User: The target is a 2'-5' RNA ligase from Bacillales.

Target sequence: MQYFIGIVPSDEYKMKLIDFQHKWKNNLITNFVEPHITLKAQGGLTPDEEWLSRVRKVCNNFQPFQITLDKPMFFGEDILYLSANSHELYKLHKTIVREISPSNELIKQYFELDDFVPHMTLGKTNYGLTKIELIDMKDLAEQELSPYPTFDVKFVRVYQEVETNKYIKYIDIPLNGLN

Starting binder: SEEEDAEEAALLFRIAREQFARVYPGATDADFFQIVEEFLIEEAGGDAPPKNMIKVFRSILRLLFP

A model of the two together, with the target as the first chain:
Amino acid sequence: MQYFIGIVPSDEYKMKLIDFQHKWKNNLITNFVEPHITLKAQGGLTPDEEWLSRVRKVCNNFQPFQITLDKPMFFGEDILYLSANSHELYKLHKTIVREISPSNELIKQYFELDDFVPHMTLGKTNYGLTKIELIDMKDLAEQELSPYPTFDVKFVRVYQEVETNKYIKYIDIPLNGLN
Amino acid sequence: SEEEDAEEAALLFRIAREQFARVYPGATDADFFQIVEEFLIEEAGGDAPPKNMIKVFRSILRLLFP
Repeated sequence: MQYFIGIVPSDEYKMKLIDFQHKWKNNLITNFVEPHITLKAQGGLTPDEEWLSRVRKVCNNFQPFQITLDKPMFFGEDILYLSANSHELYKLHKTIVREISPSNELIKQYFELDDFVPHMTLGKTNYGLTKIELIDMKDLAEQELSPYPTFDVKFVRVYQEVETNKYIKYIDIPLNGLN
Repeated sequence: SEEEDAEEAALLFRIAREQFARVYPGATDADFFQIVEEFLIEEAGGDAPPKNMIKVFRSILRLLFP
């Protein structure tokens, strides 16, 4: 059983993303996880959940903030994503990683700290789409998903793995930086 | 250095293979090496071989995460 911590867009924009992803009947991504931005990857989030109280402490001292989504981009040829921009997102990521203190091997494995690139995945080749379909998806995303929103982050979402690579909401942790 | 890069590539190979086996528990090492070959074609460049392998294994790892 694994966990990760993510950030979700508004319910309205999340449904827009899901509807967009479903335009490709072979796109399996919604079978595995809802649209999200990964804040803290799986490394160090152990099954005993002892890290959970430490994450709550970090969030309790972190003010709500905004994220701006932006144009679709690729990791290589295999992953299409919306870019995500926020200085506070990087700061929160680093604070949580520091609090969890995963091994250097786990930090490298999960693209954390200096390797952190916040993003919202639209589709990828291991979830049923071809590279050509991802190129077509990028063009359509520029037409249908713009204007890209700025949205409020008032909580972070802990996701729990319920089947291999399938994650559902477990706990929402509020950001309460003024106390 | 080329030695440091080779050590990193070996570490990332082990990590990528372990993650692949977790995500696809019925898959074989041959299935993993087929994906490595596909990414080698994508990542073909002017870098020295250890750096190319680092790129390949990192790309595979990024693909395997949600």

Expert: All structures and effects on binding discussed here are computed predictions, not measurements.

User: What does Leu11Met/Arg58Gln/Arg62Gln do to the binder?

Expert: It is predicted to diminish binding sharply. Met11, in the first helix, keeps leucine's contact with target Glu105 and adds Lys108. In the third helix, Gln58 loses arginine's salt bridge to target Asp115, while Gln62 still lies against Phe75, Ile79 and Phe111. Removing positive charge may hurt, but the substitutions cannot be judged separately.

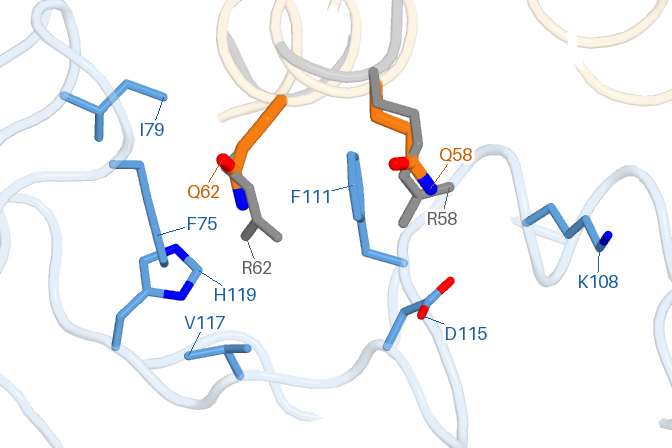
Arg62Gln and Arg58Gln near target Phe75, Ile79, Phe111 and Asp115, with old side chains gray, new ones orange and target residues blue. In every panel, a dashed line is a polar contact in that particular model; the text follows the consensus of the predictions, so the two can differ.

User: What about Val23Met/Arg62Gln?

Expert: This mutant is a much poorer predicted binder. Met23 rests against target Asn165, which valine only grazes, but binder Leu64 loses its backbone hydrogen bond to that residue. Gln62 keeps arginine's neighbors, yet its recurrence makes it a suspect.

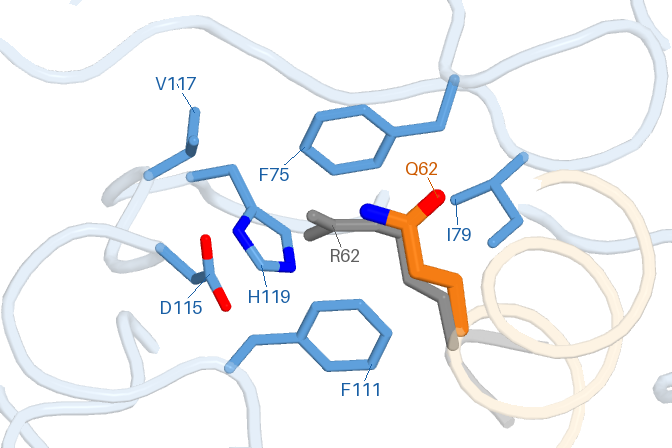
Arg62Gln beside target Phe75, Ile79 and Phe111.

User: And Arg62Lys alone?

Expert: It is predicted to diminish binding. Lysine retains the charge and touches the same target Phe75, Ile79 and Phe111, though binder Leu64 again loses its hydrogen bond. Charge alone seems insufficient: arginine's flat guanidinium group may suit these aromatic rings better.

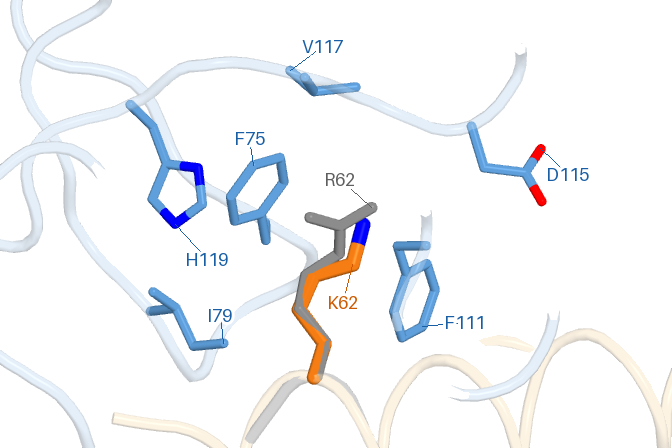
Arg62Lys beside target Phe75, Ile79 and Phe111.

User: How does Glu42Gln/Arg58Ile fare?

Expert: It is a poorer predicted binder. In the second helix, Glu42 forms a salt bridge with target Lys131 but sits near the like charges of Glu77 and Asp78. Glutamine instead hydrogen-bonds to Asp78 and Lys131. Ile58 keeps the contact with target Phe111 but cannot pair with Asp115. Either substitution could be responsible.

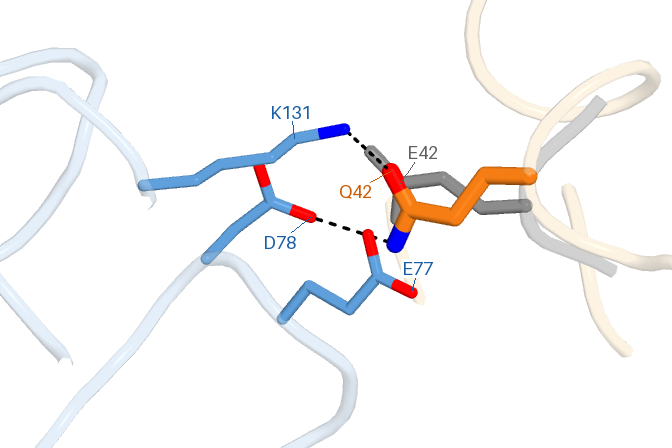
Glu42Gln near target Glu77, Asp78 and Lys131.

User: What happens with Arg22Thr/Arg62Ile/Leu64Tyr?

Expert: Predicted binding falls steeply, and the model cannot place the binder reliably. In the starting design, Arg22 hydrogen-bonds to target Gln2 and pairs with Glu161, Arg62 meets the hydrophobic patch around Phe75, and Leu64 bonds to Asn165 through the backbone. What replaces these contacts is unknown.

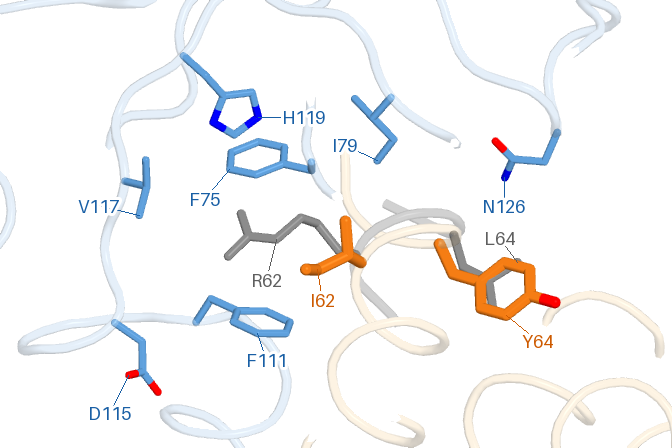
Arg62Ile and Leu64Tyr with target Phe75, Ile79, Phe111 and Asn126.

User: And Arg22Ser/Arg62Pro/Leu64Ile?

Expert: This is a far poorer predicted binder, also without a trustworthy placement. The same arginines are gone, and proline, lacking a backbone amide hydrogen, may distort the third helix.

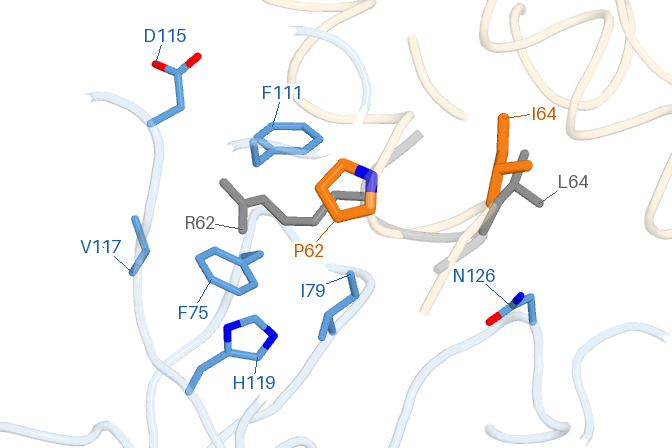
Arg62Pro and Leu64Ile, laid onto the earlier design's pose, near target Phe75, Ile79, Phe111 and Asn126.

User: What does Gln19Phe/Arg62Lys do?

Expert: It is predicted to diminish binding greatly. Like glutamine, Phe19 in the first helix only brushes the target near Gln109 and Tyr110. Lys62 gains a backbone hydrogen bond to target Lys124, but binder Arg14 loses its salt bridge to Glu105. Since Arg62Lys alone costs less, phenylalanine probably adds to the loss.

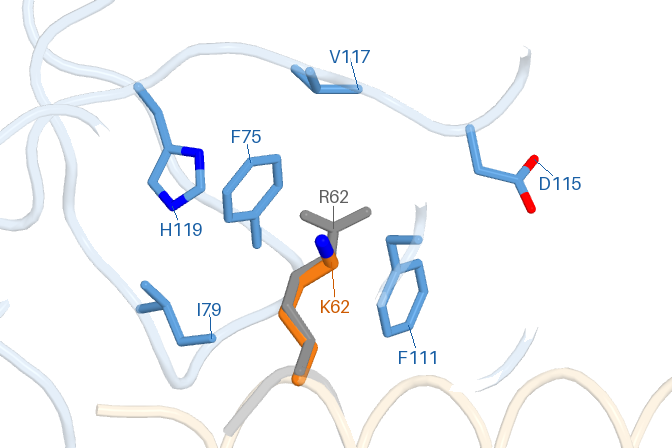
Arg62Lys near target Phe75, Ile79 and Phe111.

User: How about Leu61Thr?

Expert: Predicted binding is essentially unchanged. Leu61, in the third helix, skims target Gln109 and Phe111. Threonine settles against Phe111, and binder Arg58 gains a hydrogen bond to the target's Lys108 backbone, without evident benefit. The starting sequence remains the working design.

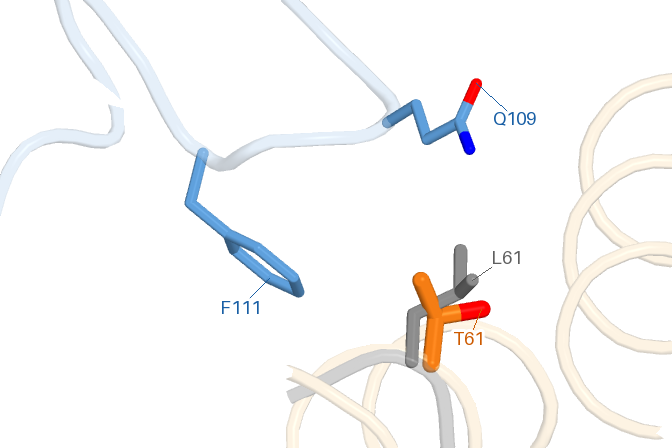
Leu61Thr beside target Gln109 and Phe111.

User: And Ile15Leu?

Expert: It is predicted to boost binding and enters the working design. Both side chains lie against target Glu105 and Gln109, so the contacts don't explain the gain. Leucine generally favors helices more than isoleucine does, which may steady the first helix.

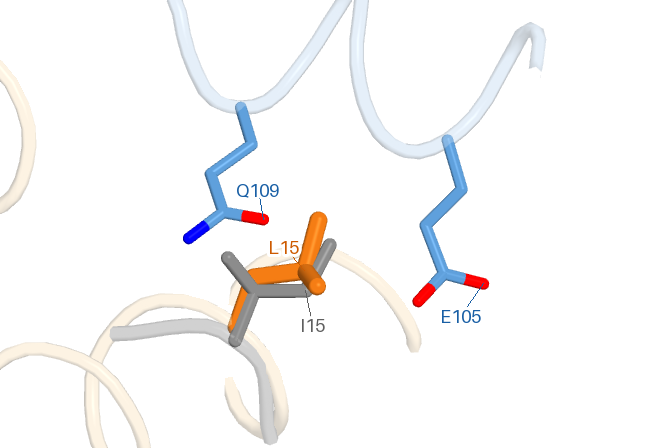
Ile15Leu beside target Glu105 and Gln109.

User: What comes of Glu42Ser/Phe65Ser?

Expert: The mutant is a better predicted binder and becomes the working design. Ser42 gives up the salt bridge to target Lys131 but removes a negative charge beside Glu77 and Asp78. In the tail, Ser65 loses the ring's contacts with target Gln109, Tyr110 and Phe111 while keeping the backbone hydrogen bond to Lys124. Binder Val23 now meets target Asn165, and Pro66 reaches target Gln42. Less repulsion or less crowding could explain the gain, though binder Glu43 now approaches Asp78, and neither substitution is tested alone.

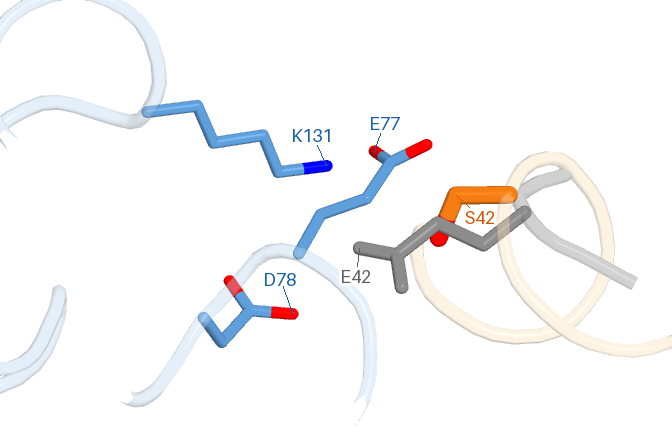
Glu42Ser near target Glu77, Asp78 and Lys131.

User: What about Arg58Glu?

Expert: It leaves predicted binding about the same and is not kept. Glutamate still touches target Phe111 but loses the salt bridge to Asp115. That even charge reversal is tolerated suggests the bridge contributes little.

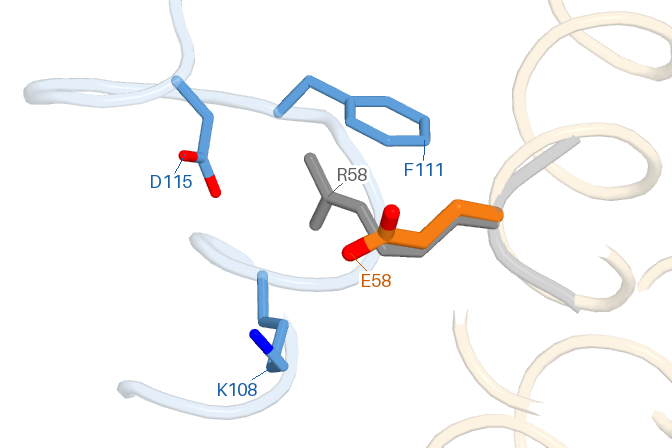
Arg58Glu near target Lys108, Phe111 and Asp115.

User: And Glu8Gln/Arg58Tyr/Ser65Ala?

Expert: Together they are predicted to diminish binding. Gln8, in the first helix, loses glutamate's salt bridge to target Lys108, and binder Gln19 loses a hydrogen bond to Gln109. Tyr58 keeps only the contact with target Phe111, and Ala65 preserves the backbone bond to Lys124. Since the bridge at position 58 seems dispensable, the first helix's losses are a plausible cause.

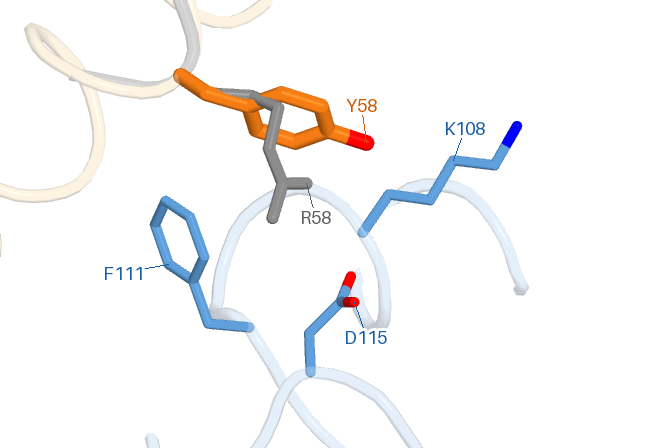
Arg58Tyr near target Lys108, Phe111 and Asp115.

User: How does Val23Thr compare?

Expert: Predicted binding hardly moves, so valine stays. The similarly shaped threonine trades packing against target Asn165 for a backbone hydrogen bond, and binder Pro25 meets target Thr164. The exchange appears even.

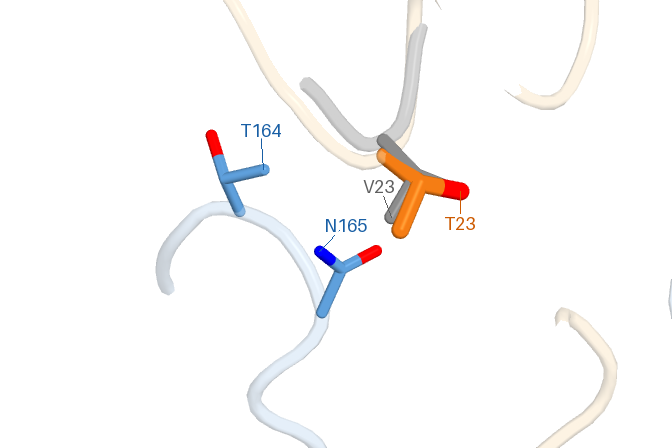
Val23Thr beside target Thr164 and Asn165.

User: What does Arg14Lys/Leu61Phe do?

Expert: It gives a poorer predicted binder. Lys14, in the first helix, fails to keep arginine's salt bridge to target Glu105. Phe61 touches target Gln109 and Tyr110, whereas leucine now touches Gln109 and Phe111. Despite new contacts elsewhere, binder Gln19 and Val23 lose theirs with Gln109 and Asn165. The shorter lysine or the bulkier ring could be responsible.

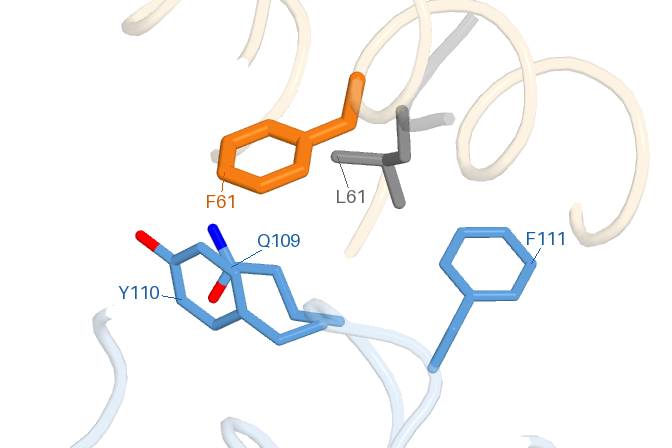
Leu61Phe beside target Gln109, Tyr110 and Phe111.

User: And Phe39Trp/Arg62Phe?

Expert: This pair is predicted to diminish binding severely. Trp39, in the second helix, lies against target Asp78 as phenylalanine does. Phe62 keeps arginine's neighbors and adds target His119. An aromatic ring apparently cannot replace arginine here, although tryptophan may share the blame.

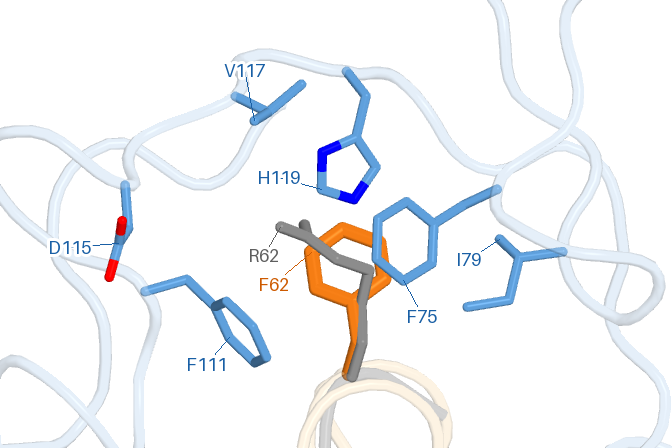
Arg62Phe near target Phe75, Ile79, Phe111 and His119.

User: What about Pro49Ser/Phe57Met/Pro66Ile?

Expert: The mutant is a better predicted binder and becomes the working design. Neither loop position 49 nor helical position 57 makes lasting target contact, before or after. At the C-terminus, Ile66 keeps proline's contacts with target Phe4 and Tyr167 and exchanges polar Gln42 for Val33. Binder Leu15 also regains contact with target Glu105. Isoleucine may fill this hydrophobic site better, but the other substitutions could help through the fold.

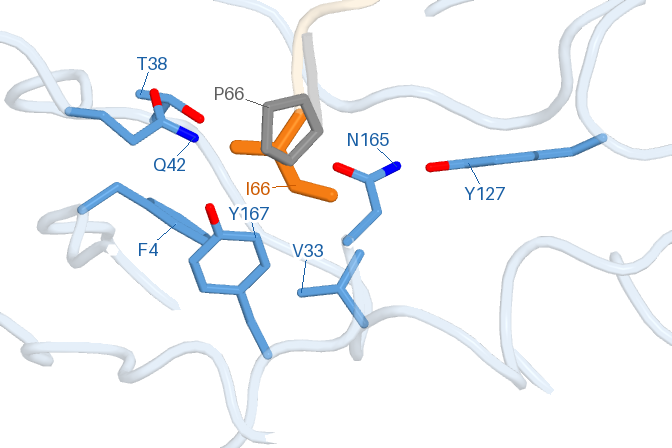
Pro66Ile near target Phe4, Val33, Gln42 and Tyr167.

User: Which design is best overall?

Expert: This working design, carrying Ile15Leu/Glu42Ser/Pro49Ser/Phe57Met/Phe65Ser/Pro66Ile, is a far better predicted binder than the start, with a confidently modelled interface.

Final sequence: SEEEDAEEAALLFRLAREQFARVYPGATDADFFQIVEEFLISEAGGDASPKNMIKVMRSILRLLSI

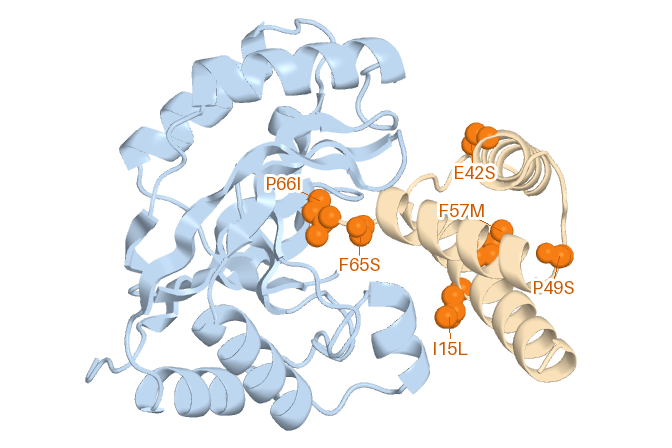
The final complex, with the target pale blue, the binder pale orange and side chains differing from the start as orange spheres.

User: What does this target want from a binder?

Expert: The predictions most clearly favor Arg62 against target Phe75, Ile79 and Phe111. Every mutant replacing it fares worse, even with lysine alone. Beside it, binder Leu63 contacts target Ile79, Lys124 and Asn126, with backbone hydrogen bonds to the latter two, though it is never varied.

On the first helix, they favor Leu15 against target Glu105 and Gln109. Glu8 and Arg14, paired with target Lys108 and Glu105, also seem worth keeping, on evidence from combined substitutions. Such evidence likewise supports a small neutral residue at binder position 42 beside the target's acidic Glu77 and Asp78, serine at 65 with its backbone bonded to Lys124, and a branched hydrophobic residue at 66 against Phe4, Val33 and Tyr167.

Binder position 58 tolerates glutamate, and 23 and 61 tolerate threonine. The predictions argue against replacing Arg62 and, more tentatively, against placing bulky aromatic rings at 19 or 61.